Target: DUF4240 domain-containing protein, numbered sequentially along the chain shown: MNTHQFWQLIEAARHQAPDPDDGGDVVRRATSRLAAHPAEEIVATEQVLWDLMADSYGDPLWAAAYVINGGCSDDGFDYFRGWLIAQGREAFERVTADPDALAELPVVRTAAAVGSPLECEEMLTVAWDAHFIATGAPSLTMPPPSGTPSRTPTGTSGSTIAVKWRGGCPA
Starting binder, a nanobody, also numbered sequentially: QVQLQESGGGLVQAGGSLRLSCAASGNISSFARMGWYRQAPGKEREFVAGITRFYTVYADSVKGRFTISRDNAKNTVYLQMNSLKPEDTAVYYCAAAESRSSLAYWGQGTQVTVSS

Every structure and every binding outcome described here came from a structure prediction model, and none was measured in a laboratory.

### Trial 1: leucine in place of Arg33

The starting design was the first baseline. Its Arg33, in the first binding loop (CDR1), lay against two aromatic residues of the target, Trp128 and Phe132. The edit put leucine there.

The mutant ranked lower than the baseline, so Arg33 stayed. Leu33 still rested on the target's Trp128 and Phe132, although the binder's pose shifted. Since the contacts themselves were kept, the likelier loss is arginine's positive charge, which leucine cannot supply on a surface that also carries acidic residues.

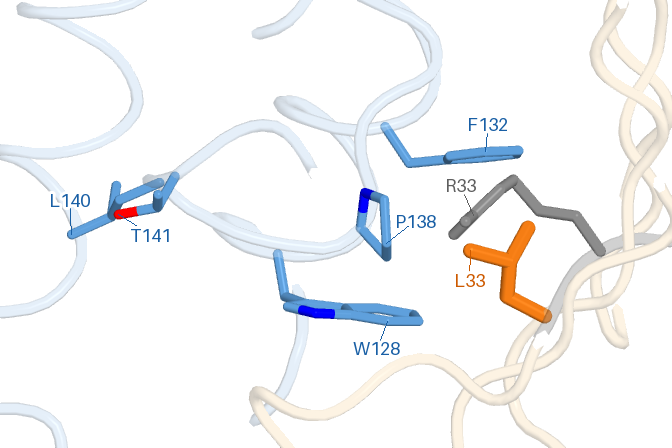
Leucine in place of the binder's Arg33, near the target's Trp128, Phe132 and Pro138, with the old side chain in gray, the new one in orange and the target's residues in blue. The close-ups each come from a single predicted structure, whose polar contacts are dashed; a bond that most other predictions lack is treated as absent in the text.

### Trial 2: lysine in place of Ser102

Ser102 sits in the third binding loop (CDR3), where its small polar side chain rested on the target's Thr141. This edit replaced it with lysine, which is much longer and positively charged.

Predicted affinity fell, and the baseline was unchanged. In the shifted pose, Lys102 left Thr141 and lay against the target's Pro144 instead. A plausible reason is that proline offers nothing to pair with lysine's charge.

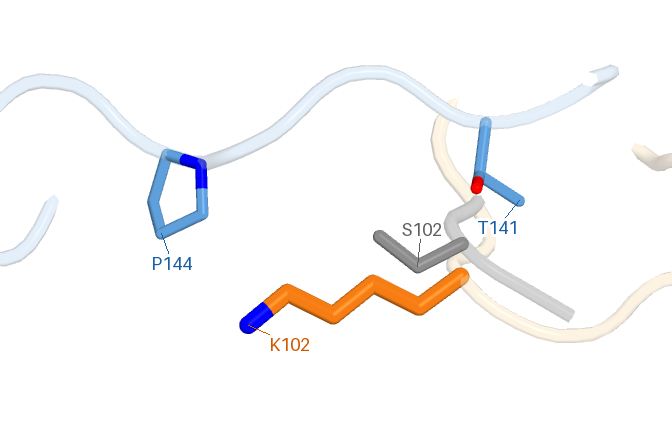
Lysine in place of the binder's Ser102, with the target's Thr141 and Pro144.

### Trial 3: histidine in place of Thr52

Thr52, in the second binding loop (CDR2), is a compact residue that touched the target's Phe132. Histidine brought a larger, aromatic ring to the same place.

The edit was predicted to be very harmful, and Thr52 was kept. The model could not settle on a reliable arrangement for this mutant, so there are no new contacts to interpret. The added size may have been too much for the space beside Phe132.

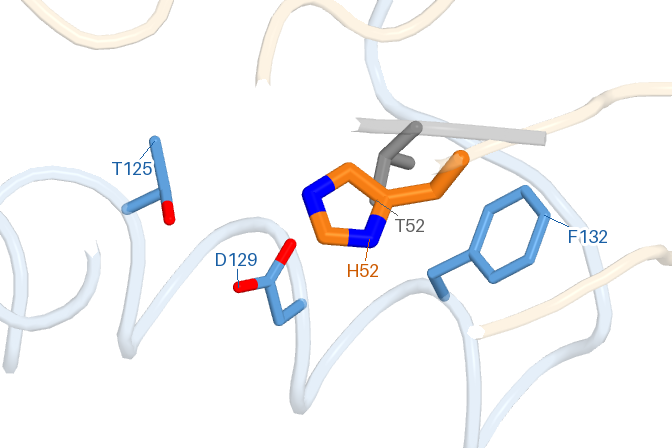
Histidine in place of the binder's Thr52, with the target's Thr125, Asp129 and Phe132.

### Trial 4: methionine in place of Ala97

Ala97, in CDR3, had no lasting contact with the target. The edit exchanged its single methyl group for methionine's long, flexible, nonpolar side chain.

This mutant ranked far higher and became the new baseline. Met97 settled against the target's Phe132 and Pro138, and the pose shifted around it. Elsewhere in the binder, Arg53 now lay along the target's Glu122, Tyr55 met Ser32 and Trp106 met Pro138. There were costs too: Val57 let go of the target's Ile133, while Arg100 lost its salt bridge with Glu46 and its contact with Trp50. The gain probably owes much to new nonpolar contact where alanine had been too short to reach.

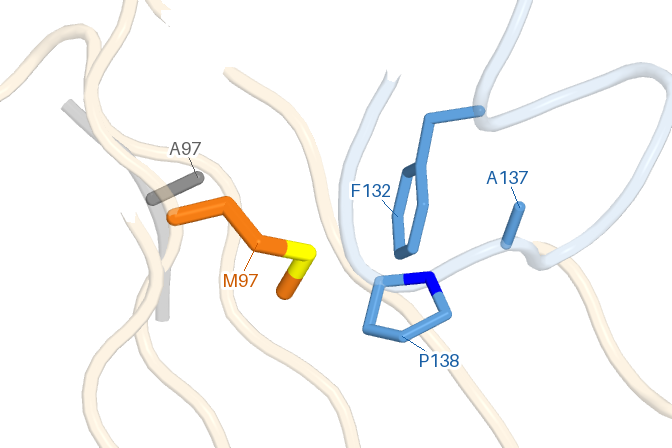
Methionine in place of the binder's Ala97, with the target's Phe132, Ala137 and Pro138.

### Trial 5: isoleucine in place of Arg53

In the baseline now carrying Met97, the CDR2 residue Arg53 lay along the target's acidic Glu122. Isoleucine is nonpolar and uncharged.

Predicted affinity fell sharply, so the arginine remained. Ile53 held no steady contact with the target, and the binder's Val57 regaining Ile133 did not make up for it. Losing a positive charge beside an acidic residue is the likely reason.

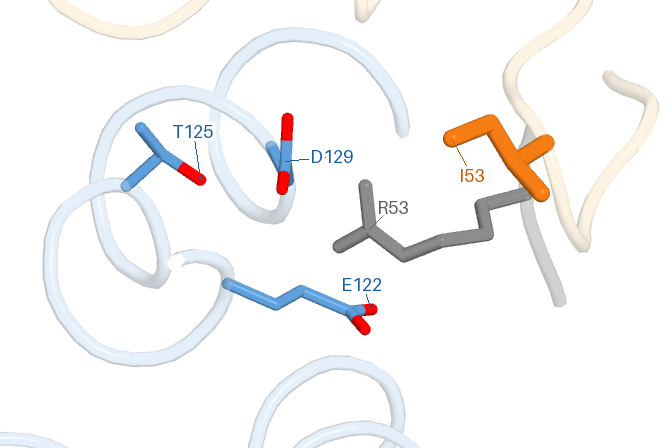
Isoleucine in place of the binder's Arg53, with the target's Glu122, Thr125 and Asp129.

### Trial 6: glutamate in place of Arg100, phenylalanine in place of Ser102

Two CDR3 edits came together here. Arg100 formed a salt bridge with the target's Glu121 and lay against Leu124, Thr125 and Trp128. Ser102 made only slight contact with Trp128, Ser139, Leu140 and Thr141.

The double mutant ranked far lower, and neither edit was kept. The binder took up a different pose, in which Glu100 touched only Trp128 and Phe102 pressed on the target's Val43, Glu46, Ala127, Trp128 and His131. Reversing the charge at position 100, next to acidic residues, is a likely contributor, but the trial cannot separate the two edits.

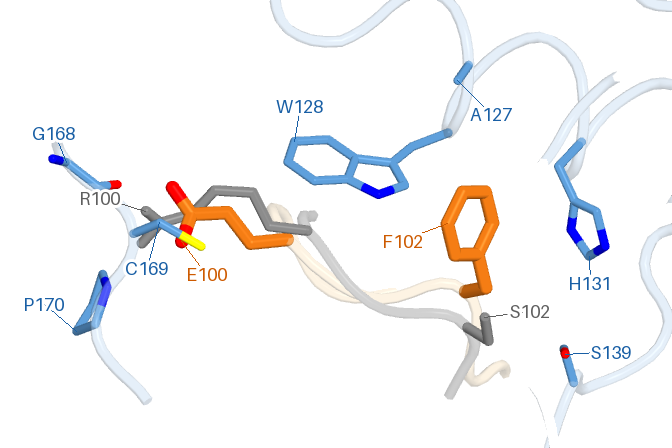
Glutamate in place of the binder's Arg100 and phenylalanine in place of Ser102, with the target's Ala127, Trp128 and His131 among the residues drawn.

### Trial 7: glycine in place of Ser101

Ser101, also in CDR3, grazed the target's Trp128 and did little else at the interface. Glycine removed its side chain altogether.

The mutant ranked lower than the baseline, and serine was retained. Gly101 kept the same marginal contact with Trp128, so the contacts do not explain the drop.

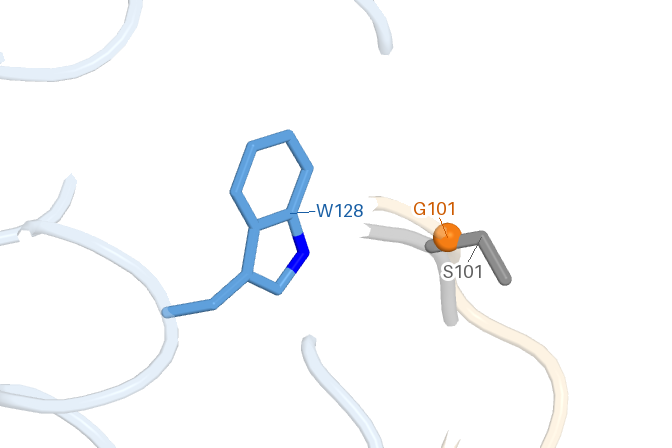
Glycine in place of the binder's Ser101, with the target's Trp128.

### Trial 8: isoleucine in place of Ser101

At the same position, with the same light touch on the target's Trp128, this edit went the other way in size: isoleucine is bulkier than serine and has no polar group.

It was predicted to be very harmful, and Ser101 stayed again. Ile101 made only slight contact with the target's Trp128 and Arg166. Meanwhile the pose shifted, and two CDR2 contacts disappeared: Arg53 with Glu122 and Tyr55 with Thr31. A bulky nonpolar side chain may fit poorly here, disturbing contacts elsewhere while earning little itself.

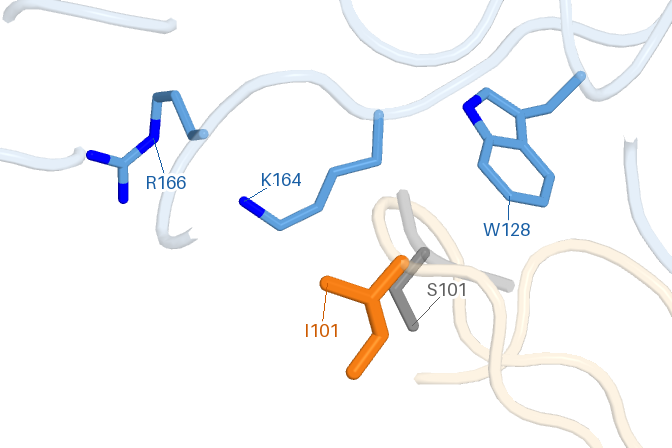
Isoleucine in place of the binder's Ser101, with the target's Trp128, Lys164 and Arg166.

### Trial 9: proline in place of Ser102

Ser102 still made only slight contact with the target's Trp128, Ser139, Leu140 and Thr141. Proline replaced its polar side chain with a compact nonpolar ring.

Predicted affinity rose, and Pro102 joined Met97 in the baseline. The proline lay against the target's Trp128, and the binder's Val57 regained contact with Ile133. Nonpolar contact with the tryptophan is one possible reason for the improvement.

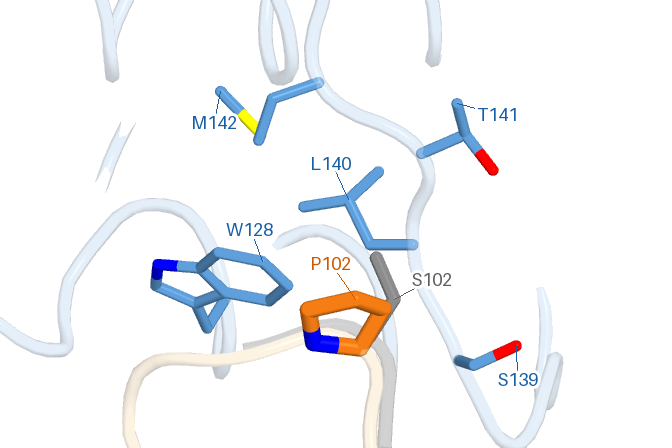
Proline in place of the binder's Ser102, with the target's Trp128, Ser139, Leu140 and Thr141 among the residues drawn.

### Trial 10: alanine in place of Ile51

Ile51, in CDR2, only skimmed the target's Phe132. Alanine is also nonpolar but considerably smaller.

The mutant ranked lower, leaving the baseline as it was. Ala51 kept the same faint contact, but the pose shifted. Arg100 gained a salt bridge with the target's Glu46 and a hydrogen bond to the backbone of Leu124, while Phe31 lost Glu121 and Glu122, and Arg33 lost Asp129. The smaller side chain may have given the neighboring binder residues less support, an effect that direct contacts with the target would not show.

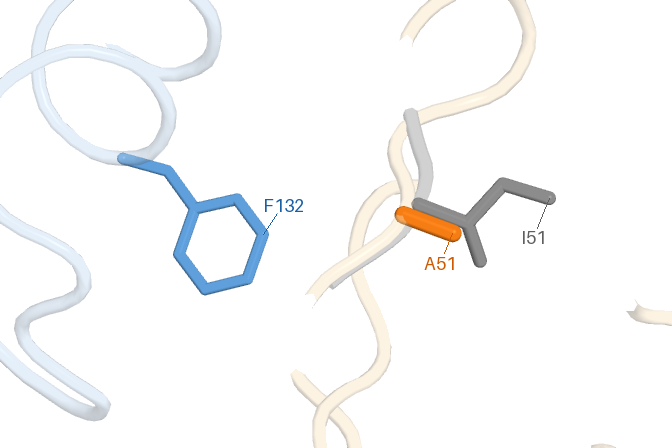
Alanine in place of the binder's Ile51, with the target's Phe132.

### Trial 11: leucine in place of Phe54 and of Tyr55

Two neighboring aromatic residues in CDR2 changed together. Phe54 lay against the target's Gly24, Arg28 and Glu122. Tyr55 made a hydrogen bond to the backbone of Arg28 and touched Arg28, Thr31, Ser32 and Ile133.

The double mutant ranked higher, and both leucines entered the baseline. Leu54 kept Arg28 and Glu122 and gained a hydrogen bond from its own backbone to Arg28. Leu55 kept Arg28, Thr31 and Ile133 but lost tyrosine's hydrogen bond. Pro102 no longer rested on Trp128. Smaller nonpolar side chains may suit this patch better than two large rings, though the pair alone cannot show how much each edit gave.

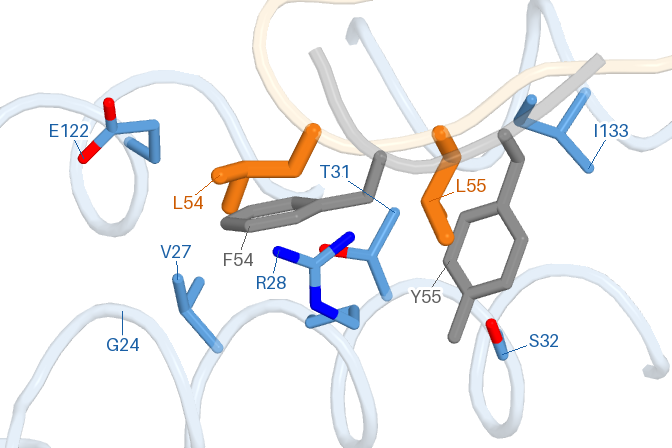
Leucine in place of the binder's Phe54 and Tyr55, with the target's Arg28, Thr31, Glu122 and Ile133 among the residues drawn.

### Trial 12: methionine in place of Gly50

Gly50, at the edge of CDR2, has no side chain and only brushed the target's Phe132. Methionine added a long one.

Predicted affinity fell steeply, and glycine was kept. The model again found no dependable arrangement, so the new side chain's contacts cannot be read. The likeliest problem is size: there may be no room for a long side chain at this point.

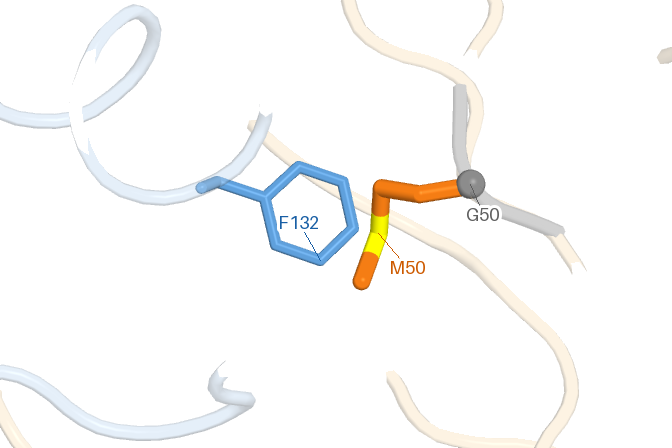
Methionine in place of the binder's Gly50, with the target's Phe132.

### Trial 13: serine in place of Thr52, alanine in place of Thr56

Both edits trimmed CDR2 threonines. Thr52 now touched the target's Asp129, Phe132 and Ile133, while Thr56 made slight contact with Ile133.

Together they were predicted to be harmful, and both threonines stayed. Ser52 kept only Asp129, and Ala56 had no steady contact, although the binder's Leu55 picked up Ser32. The loss of nonpolar contact with Phe132 and Ile133 fits the result, but the two edits' shares remain unknown.

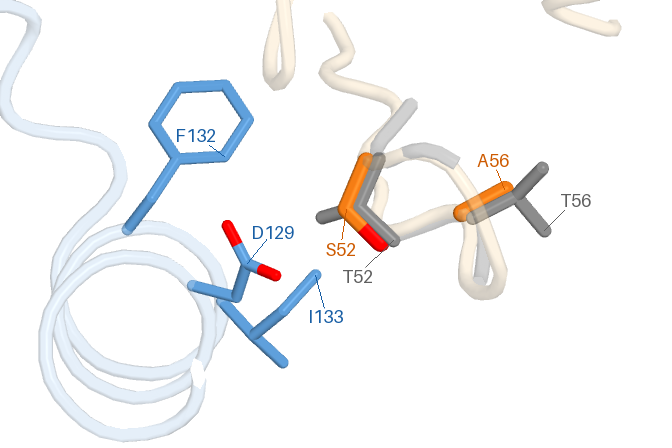
Serine in place of the binder's Thr52 and alanine in place of Thr56, with the target's Asp129, Phe132 and Ile133.

### Trial 14: tyrosine in place of Leu55

This edit returned position 55 to its original residue while leaving Leu54 in place. In the baseline, Leu55 rested on the target's Arg28, Thr31 and Ile133.

The mutant ranked far lower, so leucine held its position. Yet Tyr55 recovered the hydrogen bond to the backbone of Arg28 and the contact with Ser32, while keeping all three of leucine's partners. The contacts therefore do not explain the fall. Tyrosine's greater size or polarity may be a poor match beside Leu54.

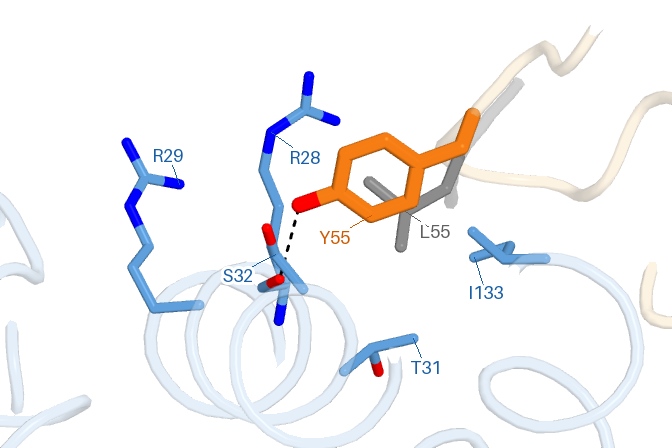
Tyrosine in place of the binder's Leu55, with the target's Arg28, Thr31, Ser32 and Ile133 among the residues drawn.

### Trial 15: threonine in place of Ser101

Ser101 still did no more than graze the target's Trp128. Threonine keeps the hydroxyl group and adds one methyl.

The edit was predicted to be harmless, with essentially no change in rank, and the baseline kept its serine. Thr101 made the same slight contact, although Leu54 lost its backbone hydrogen bond to the target's Arg28. The similar size and polarity of the two residues probably explain the small effect.

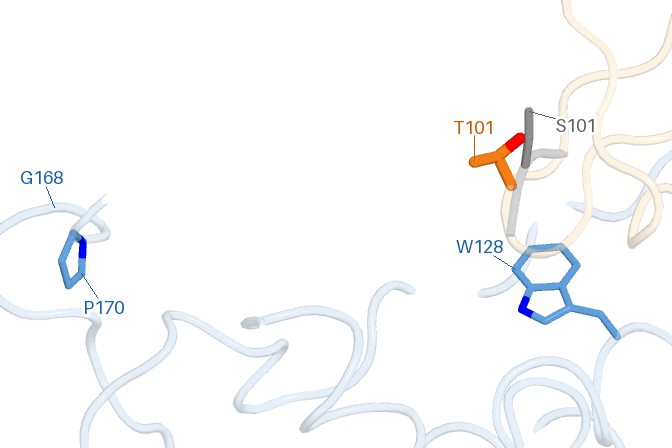
Threonine in place of the binder's Ser101, with the target's Trp128, Gly168 and Pro170.

### Trial 16: serine in place of Pro102

Here position 102 went back to its original residue. In the current baseline, Pro102 made a hydrogen bond from its backbone to the target's Ser139.

Predicted affinity was about the same, and proline was kept. Ser102 had only light contact with the target's Trp128, Ser139 and Leu140. Proline had already lost its contact with Trp128 when the two leucines arrived, which may be why exchanging it now mattered so little.

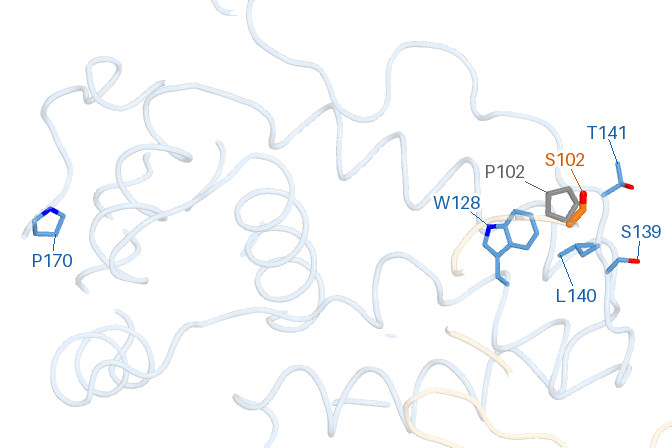
Serine in place of the binder's Pro102, with the target's Trp128, Ser139, Leu140 and Thr141 among the residues drawn.

### The overall best design

The best design was the double-leucine mutant from trial 11. It carries Met97, Pro102, Leu54 and Leu55, and it ranked far higher than the starting nanobody.

Final binder: QVQLQESGGGLVQAGGSLRLSCAASGNISSFARMGWYRQAPGKEREFVAGITRLLTVYADSVKGRFTISRDNAKNTVYLQMNSLKPEDTAVYYCAAMESRSPLAYWGQGTQVTVSS

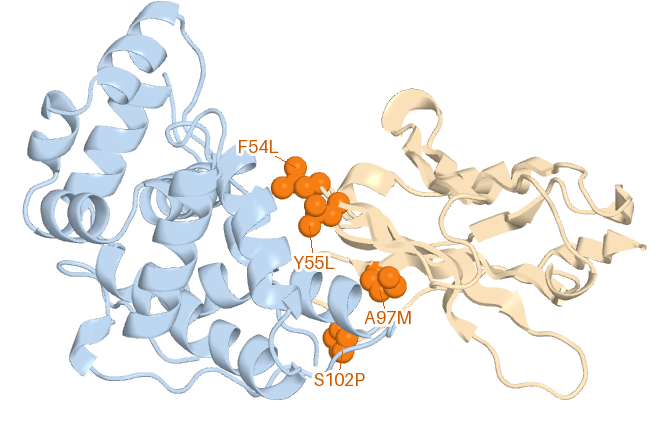
The whole final complex, with the target in pale blue, the binder in pale orange and the side chains that differ from the start as orange spheres.

### What this target wants from a binder

The predictions favor a binder that joins nonpolar contact with well-placed positive charge. The clearest single gain came at position 97, where methionine reaches the target's Phe132 and Pro138 and alanine does not.

Positive charge matters around that nonpolar center. Arg53 is modelled in a salt bridge with the target's Glu121 and in contact with Glu122, and replacing it with isoleucine was very harmful. Arg33 is modelled in a salt bridge with Asp129 while also touching Trp128 and Phe132, and leucine did worse there. Arg100 lies against Trp128. It is best kept positive, though glutamate was tried there only alongside a second edit.

In CDR2, leucine is strongly preferred over tyrosine at position 55 when Leu54 is present. Leucine at 54 is favored only as part of the pair, since it was never tested alone. Threonine suits position 52: histidine was far worse, and serine was worse in combination with a change at 56. Glycine at 50 and isoleucine at 51 are also best left alone.

In CDR3, position 101 favors a small polar residue, with serine and threonine about equal, glycine worse and isoleucine much worse. Position 102 is less settled. Proline helped at first but was no better than serine once the leucines were in place, while lysine was harmful.

The main things to avoid are losing the arginines' charge, adding bulk at positions 50, 52 or 101, and judging an edit by its contacts alone. Tyrosine at 55 had more contacts than leucine and still ranked far lower.